# Designing a minibinder against a putative pre-16S rRNA nuclease

The target is a bacterial putative pre-16S rRNA nuclease.

Target sequence: MKYLGIDYGTKRIGLAIGDDMTKLALPLTTLTSQSEKDALAAITRIIMEEHIGKAVVGKPTTKEGKFRSITKHAETFCKKLYLHAGIQVVFFDERLTSKAADALIRERSQQGAGRDELAAMVILQNYLDWQLNTGV

Starting binder: DELERLLREFREAFREFLEELVAGNLRAAEELFEEMRELARRISREDSRLRERMEKAIEFYRDLLEAKRRQ

Modelled complex:
Amino acid sequence: MKYLGIDYGTKRIGLAIGDDMTKLALPLTTLTSQSEKDALAAITRIIMEEHIGKAVVGKPTTKEGKFRSITKHAETFCKKLYLHAGIQVVFFDERLTSKAADALIRERSQQGAGRDELAAMVILQNYLDWQLNTGV
Amino acid sequence: DELERLLREFREAFREFLEELVAGNLRAAEELFEEMRELARRISREDSRLRERMEKAIEFYRDLLEAKRRQ
């Protein structure tokens, strides 16, 4: 029913929330300056409080070839989150993002505020749109 | 099926809103924002369980519009 979108990073983790009824994603918050253990606990708490049924974790872009180690960290994080929270965790790599959403994230990141939860919102919105297009 | 139609129209208006906002077409973005507001009211009337969620979405989109105006 409810979904948590996650823009994974080792220093900052962006969170977004959405649902099956509206298929709309909204930014939620950013987790900063935390150990992985503290991040997992905080996310698990949000999952329980918001009644999240599925988490959607963004897969780092591979077209830049930038960080294969960050992909491994994200995969490990997904496994740990599943074990901690007991909900399905999807590692989502589909880039059907509108150019407008990407440009908006770039513009707001220049202001230094809210970029991680906006990125999480885009990840989750792409997943929800993908579900609508495929009937999943 | 009126609710499903309204939600589809809302999502389409939102996509257009983002495109106009990024393009800097503030008048067009404002018109689409008002269309989304009207659709949100109709959605909330069709299913009152969605009222709070639609209000939060509209509040966020208003913030996006205001942030762009200040640029």

All structures and binding effects here are computed rather than measured.

## 1. Arg49 to Ile, Met54 to Gln

The starting binder is the first template, the design to beat. In its third helix, Arg49 grazes target Met21 and Met54 rests on target Leu24. With Ile and Gln here, does predicted binding go up, go down or stay flat?

Result: Down. The candidate has no reliable pose. A polar amide may suit the leucine surface poorly, though either substitution could be responsible.

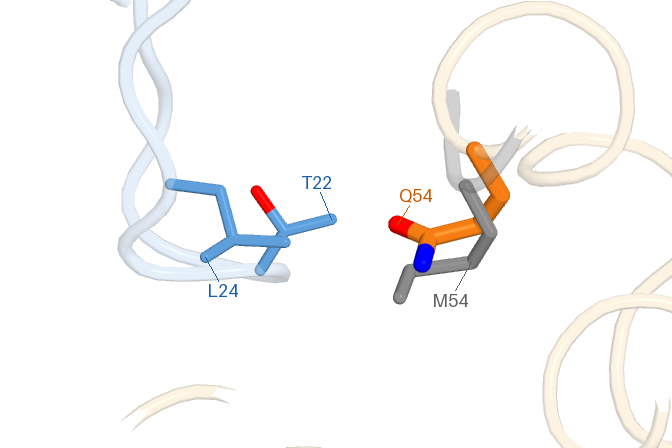
Met54 to Gln near target Thr22 and Leu24, with the old side chain gray, the new one orange and target residues blue. In every panel, a dashed line is a polar contact in that particular model; the text follows the consensus of the predictions, so the two can differ.

## 2. Arg11 to Ser, Arg53 to His, Leu64 to Asp

Arg11, in the binder's first helix, hydrogen-bonds to the target's Thr22 backbone. Arg53 forms a salt bridge with target Asp19, and Leu64 leans on target Arg108. What would you expect from replacing all three?

Result: A predicted decline, with the placement uncertain. Ser and His probably cannot reach as arginine does, and Asp gives up a hydrophobic contact.

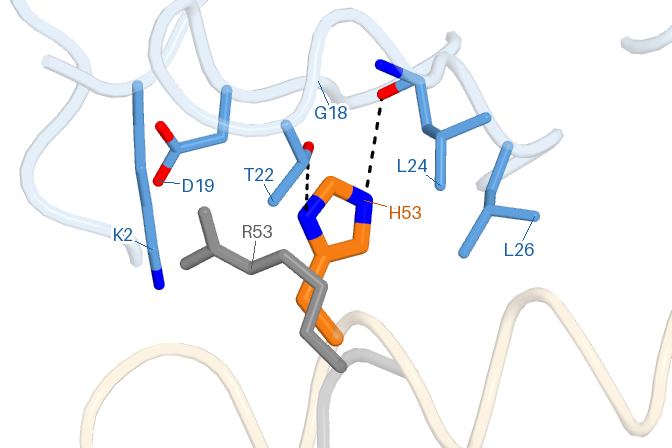
Arg53 to His near target Asp19, Leu24 and Leu26.

## 3. Met54 to Leu, Lys56 to His

Met54 contacts target Leu24, while Lys56 only brushes target Leu26. Do Leu and His undermine the template's predicted binding?

Result: No, they build on it, and this candidate becomes the template. In a shifted pose, Leu54 meets target Leu26, His56 meets target Pro27, and binder Phe14 reaches target Met121. Closer packing on the hydrophobic strand plausibly outweighs Arg53's lost bridge to target Asp19.

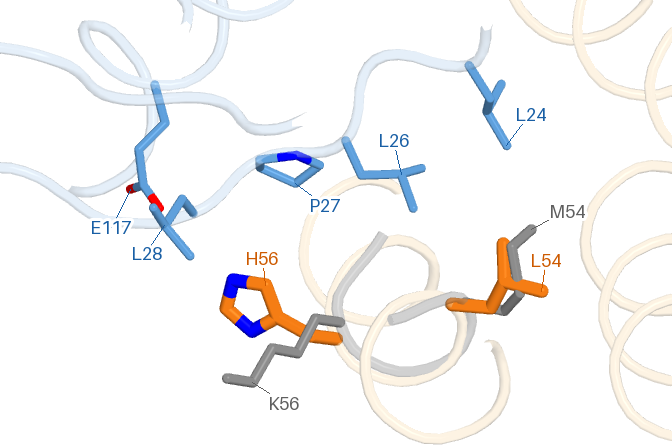
Met54 to Leu and Lys56 to His near target Leu26 and Pro27, with the old binder laid onto the new pose.

## 4. Arg11 to Met, Phe14 to Tyr, Gln71 to Arg

Arg11 bonds to the target's Thr22 backbone, Phe14 sits on target Met121, and the terminal Gln71 skims target Glu107. Is predicted binding gained or reduced with these substitutions?

Result: Greatly reduced, and no dependable pose emerges. Met cannot supply arginine's hydrogen bond, and Tyr brings a hydroxyl to a hydrophobic patch; both may contribute.

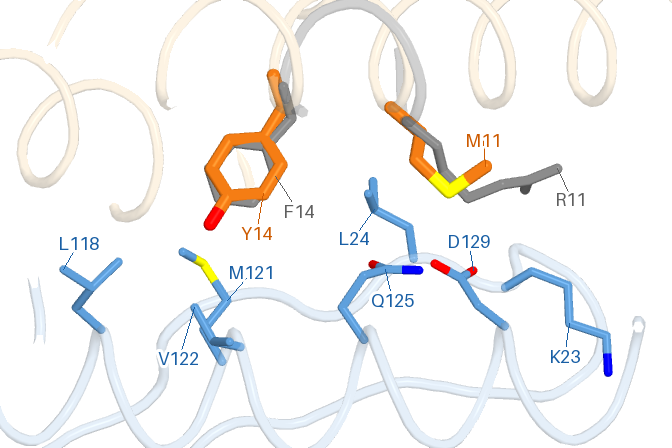
Arg11 to Met and Phe14 to Tyr near target Lys23, Leu24, Met121 and Gln125.

## 5. Phe10 to Met, Leu64 to Trp

Phe10 lies against target Leu24 and Leu64 against target Leu118. With Met and Trp, is predicted binding up, down or flat?

Result: Down. Met10 keeps its partner, but Trp64 contacts target Leu104 and Met121 instead, and binder Arg53 loses its salt bridge to target Glu50. The bulky ring may disturb how the helix sits.

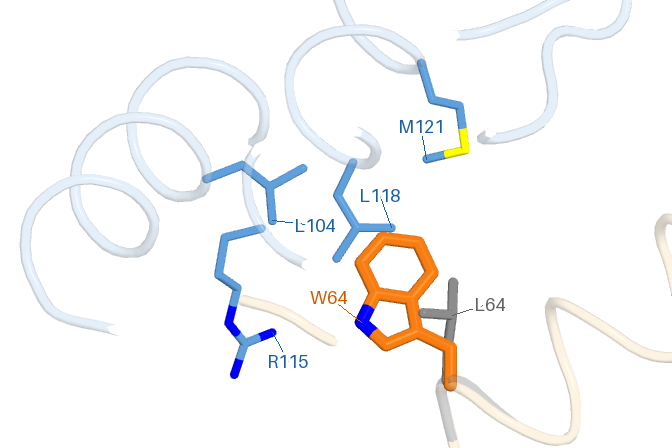
Leu64 to Trp near target Leu104, Leu118 and Met121, with the old binder laid onto the new pose.

## 6. Arg11 to Asp, Arg53 to Ile

Besides its backbone bond, Arg11 runs along target Lys23, Leu24 and Gln125. Arg53 covers target Ile17 and Leu26 and pairs with Glu50. What would you anticipate from Asp and Ile?

Result: A steep predicted decline. Asp11 hardly reaches the target, Ile53 moves to target Gly18 and Asp19, and the shifted binder loses its Leu54 and His56 contacts. Shortening both arginines probably removes anchors from both helices.

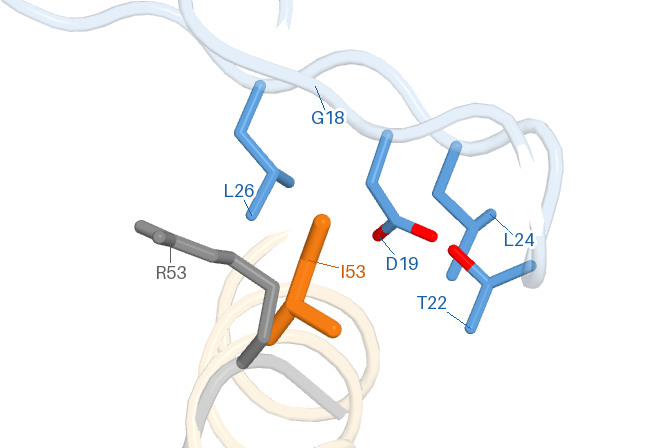
Arg53 to Ile near target Gly18, Asp19 and Leu26, with the old binder laid onto the new pose.

## 7. Leu50 to Val, Arg53 to Phe, His56 to Val

These third-helix residues touch target Thr22, Glu50 and Pro27, respectively. Does replacing them undermine predicted binding?

Result: No, the candidate keeps pace, and the template stays. The pose shifts, putting Val50 on target Met21 and Val56 on target Leu26. Phe53 spreads across target Ile17, Gly18, Asp19, Leu24 and Leu26, so broad packing may compensate for the missing salt bridge.

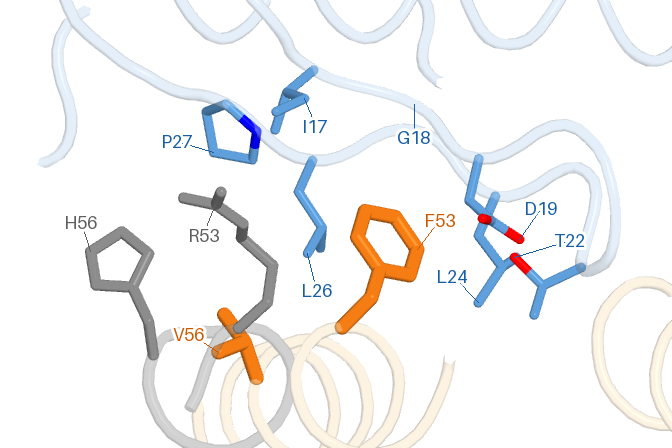
Arg53 to Phe and His56 to Val near target Ile17, Leu24, Leu26 and Pro27.

## 8. Arg53 to Pro, Ala67 to Gly

Arg53 engages target Ile17, Leu26 and Glu50, while Ala67 has no lasting contact. Do Pro and Gly gain or reduce predicted binding?

Result: They reduce it. Pro53 only grazes target Leu26, and Gly67 stays out of contact. Nothing replaces arginine's interactions, and both newcomers tend to destabilize helices, which may add to the cost.

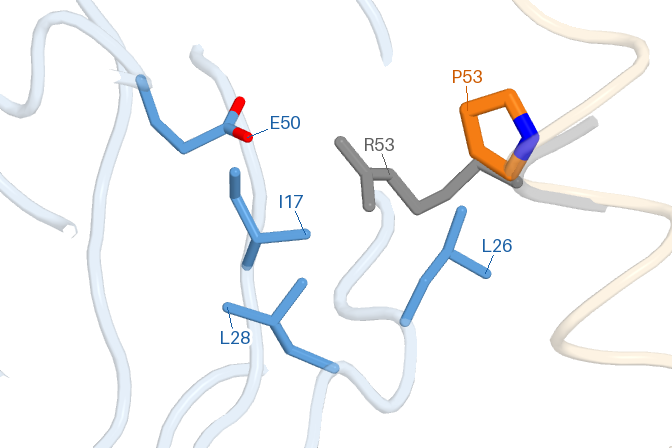
Arg53 to Pro near target Ile17, Leu26 and Glu50.

## 9. Phe60 to Tyr, Tyr61 to Lys

Phe60 nestles among target Pro27, Gly114, Glu117 and Leu118, and Tyr61 covers target Met121. Do Tyr and Lys send predicted binding up, down or nowhere?

Result: Far down. Tyr60 retains only target Pro27 and Leu118, Lys61 makes no stable contact, and binder Leu54 and His56 lose their partners. This largely hydrophobic patch probably resists the added polarity.

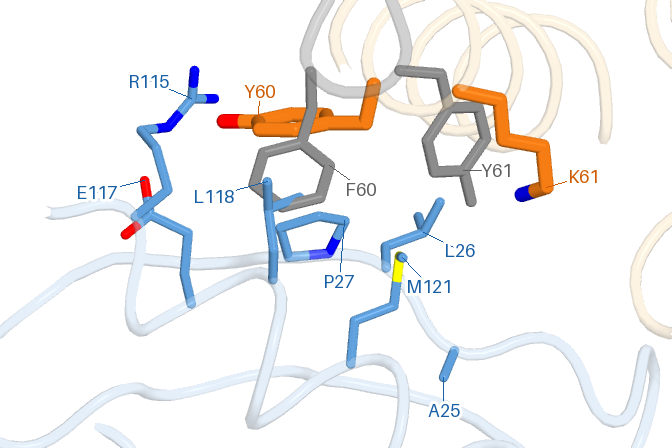
Phe60 to Tyr and Tyr61 to Lys near target Pro27, Leu118 and Met121.

## 10. Arg15 to Tyr, Val22 to Gly

In the first helix, Arg15 forms a salt bridge with target Asp129, and Val22 touches target Ala100, Ala103 and Leu104. What would you expect from Tyr and Gly?

Result: A predicted improvement, giving a new template. Tyr15 lies against target Gln125 and hydrogen-bonds to Asn126 and Asp129. Gly22 makes little contact, but binder Leu18 now reaches target Leu118. Tyrosine's mix of packing and hydrogen bonding may help, as may the room glycine leaves.

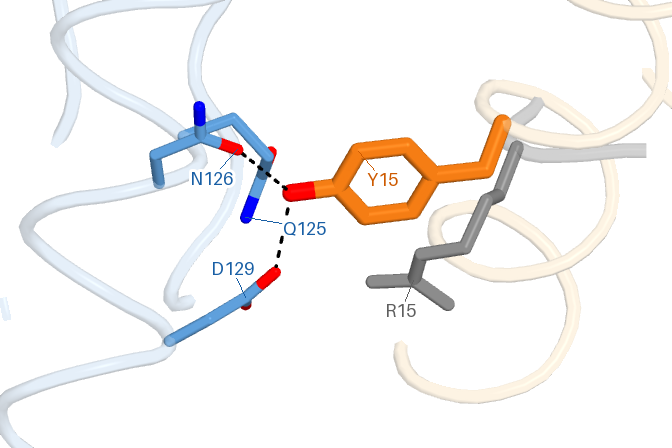
Arg15 to Tyr near target Gln125, Asn126 and Asp129.

## 11. Leu54 to Tyr, Phe60 to Leu, Gln71 to Met

Leu54 rests on target Leu26, Phe60 spans target Pro27 and the patch from Gly114 to Met121, and Gln71 is peripheral. Do these substitutions undermine predicted binding?

Result: Yes, severely. Tyr54 keeps target Leu26 and Met71 stays marginal, but Leu60 loses target Glu117 and Met121. Binder Tyr15 also drops its bond to target Asn126. Leucine may underfill the space that suits phenylalanine, although Tyr54 could share the blame.

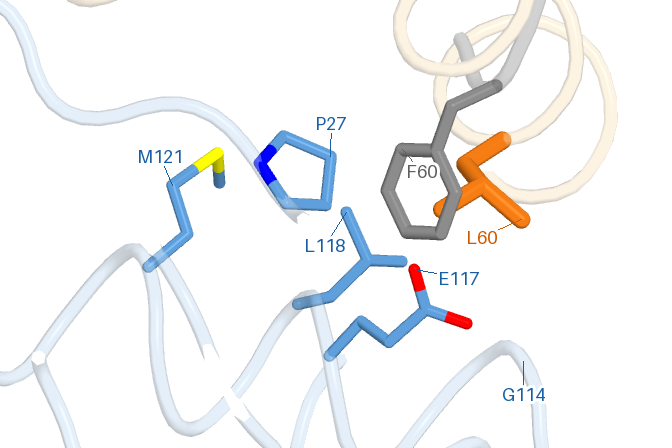
Phe60 to Leu near target Pro27, Glu117, Leu118 and Met121.

## 12. Leu7 to Lys, Arg11 to Tyr

Leu7 contacts target Thr22 and Leu24, and Arg11 bonds to that loop's backbone. Is predicted binding gained or reduced with Lys and Tyr?

Result: Sharply reduced, with no trustworthy placement. Lys brings charge to a hydrophobic contact, and a rigid ring probably cannot copy arginine's bonding geometry.

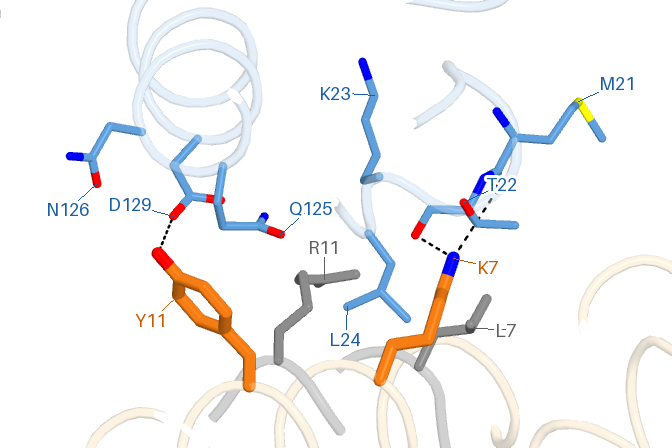
Arg11 to Tyr and Leu7 to Lys near target Thr22, Lys23, Leu24 and Gln125.

## 13. Ala23 to Arg, Glu66 to Asp, Ala67 to Glu

Ala23 and Glu66 make no consistent contact, and Ala67 skims target Gln111. With all three replaced, is predicted binding up, down or flat?

Result: Up, and this candidate becomes the template. Glu67 forms a salt bridge with target Arg115, while Arg23 grazes target Ala100 and Asp66 stays clear. Binder Tyr15 adds target Leu96, and Lys68 adds target Leu104. The new charge pair is the likeliest contributor, though it is not tested alone.

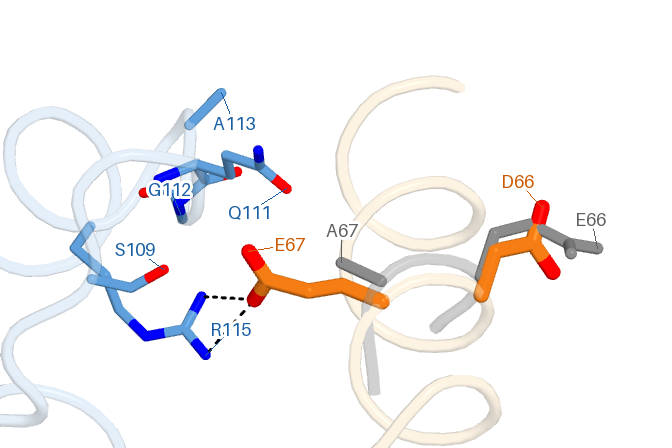
Ala67 to Glu and Glu66 to Asp near target Gln111 and Arg115.

## 14. Leu7 to Ala, Glu19 to Asp, Asp47 to Asn

Leu7 touches target Thr22 and Leu24, Glu19 touches target Ser98, and the loop residue Asp47 has no regular partner. What would you anticipate from these substitutions?

Result: Essentially no predicted change, so the template stays. Ala7 keeps leucine's partners, Asp19 hydrogen-bonds to target Ser98, and Asn47 brushes target Met21. Binder Arg11 gains a bridge to target Asp129 while Tyr15 and Leu50 shed contacts, so gains and losses may cancel.

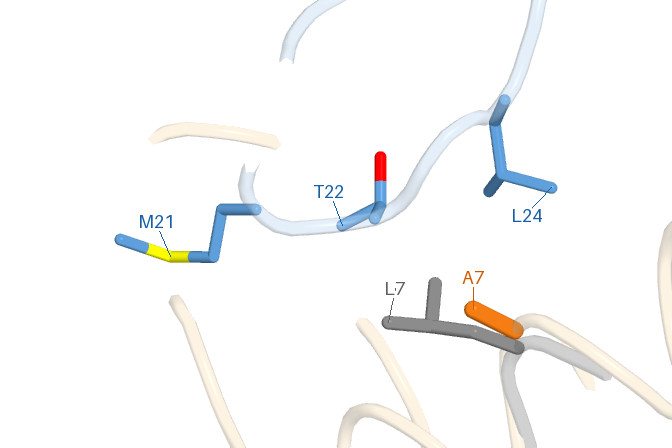
Leu7 to Ala near target Met21, Thr22 and Leu24.

## 15. Leu6 to Ala, Phe14 to Leu

Leu6 makes no sustained target contact, while Phe14 covers target Leu118, Met121 and Val122. Do Ala and Leu undermine predicted binding?

Result: Yes. Ala6 stays out of contact, Leu14 reaches only target Met121, and binder His56 and Phe60 lose contacts too. Thinner packing may contribute, but so may an effect of Ala6 on the binder's fold.

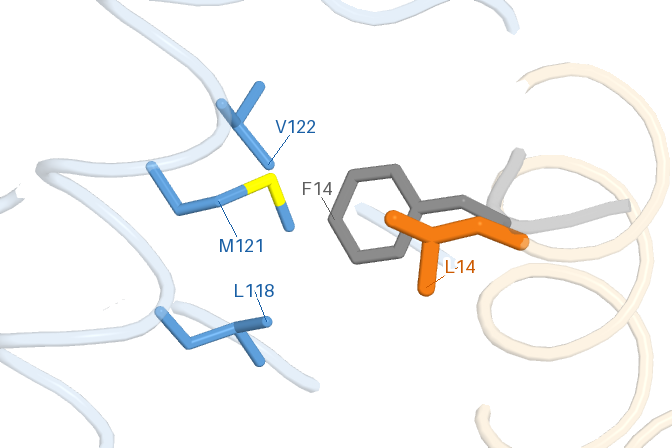
Phe14 to Leu near target Leu118, Met121 and Val122.

## 16. Leu18 to Asp, Leu64 to Lys

These leucines meet target Leu118 from the first and third helices. Is predicted binding gained or reduced with Asp and Lys?

Result: Heavily reduced, and the pose is unresolved. Burying charges against a leucine likely costs them their surrounding water with little in return.

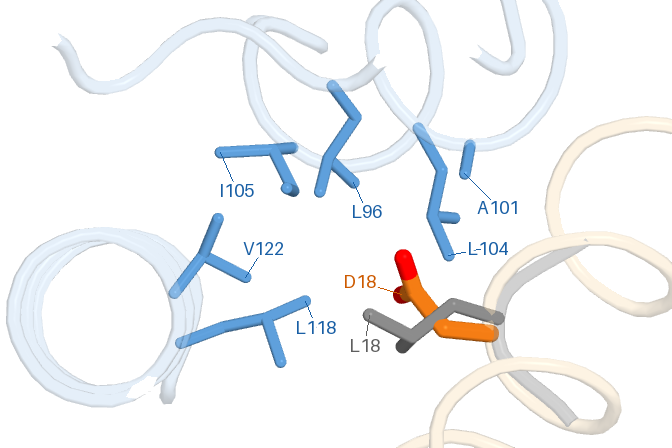
Leu18 to Asp near target Leu104, Leu118 and Val122, with the variant laid onto the earlier design's pose.

## 17. Leu7 to Ala, Phe14 to Leu, Glu19 to Asp

Leu7 contacts target Thr22 and Leu24, Phe14 the patch around target Met121, and Glu19 target Ser98. In this combination, is predicted binding up, down or flat?

Result: Flat, so the template stays. Ala7 keeps its partners, and Leu14 again reaches only target Met121. Asp19's hydrogen bond to target Ser98 and Arg11's bridge to target Asp129 may offset the lost packing. Alternatively, Ala6 may explain the decline in candidate 15.

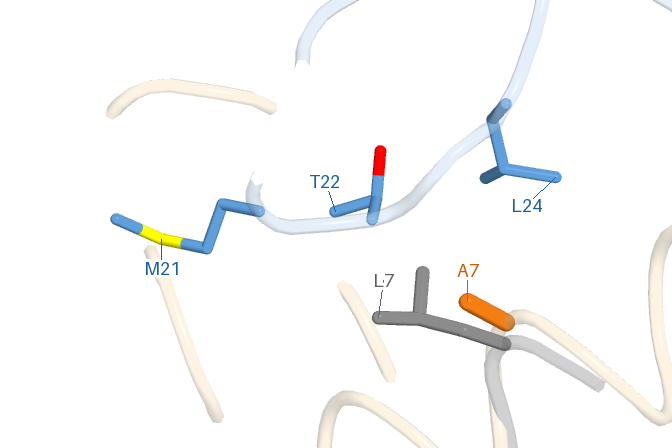
Leu7 to Ala beside target Thr22 and Leu24.

## What this target wants from a binder

Candidate 13 is the best overall, with a confidently modelled interface and far better predicted binding than the start. It carries Tyr15, Gly22, Arg23, Leu54, His56, Asp66 and Glu67.

Final binder: DELERLLREFREAFYEFLEELGRGNLRAAEELFEEMRELARRISREDSRLRERLEHAIEFYRDLLDEKRRQ

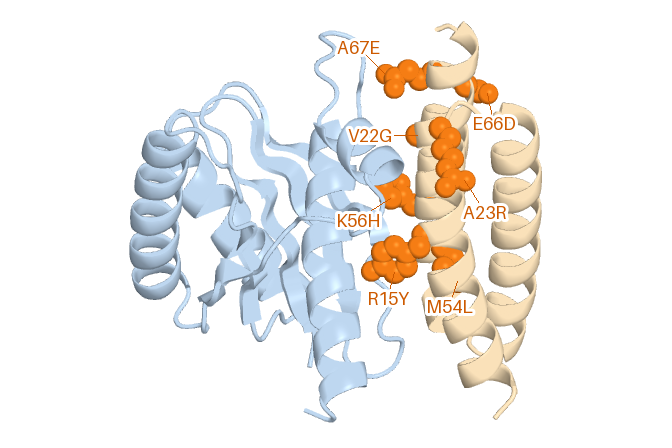
The final complex, with the target pale blue, the binder pale orange and side chains that differ from the start as orange spheres.

The predictions favor hydrophobic coverage of target Leu118 and Met121 by binder Phe14, Leu18, Phe60, Tyr61 and Leu64. Binder Leu54 and His56 extend the packing over target Leu26 and Pro27, while Leu7 and Phe10 cover target Leu24. Position 7 can accept alanine, and position 14 leucine in one combination.

Around this core, they favor Arg11 bonding to the target's Thr22 backbone, Tyr15 bonding to target Asn126 and Asp129, and Glu67 and Lys68 pairing with target Arg115 and Glu107. Position 53 appears to need a large side chain, either arginine or, with accompanying changes, phenylalanine.

They disfavor replacing Arg11 or Phe60, putting charge at positions 7, 18, 61 or 64, and placing tryptophan at 64 or proline at 53. Every candidate combines substitutions, so these preferences for individual positions remain inferences.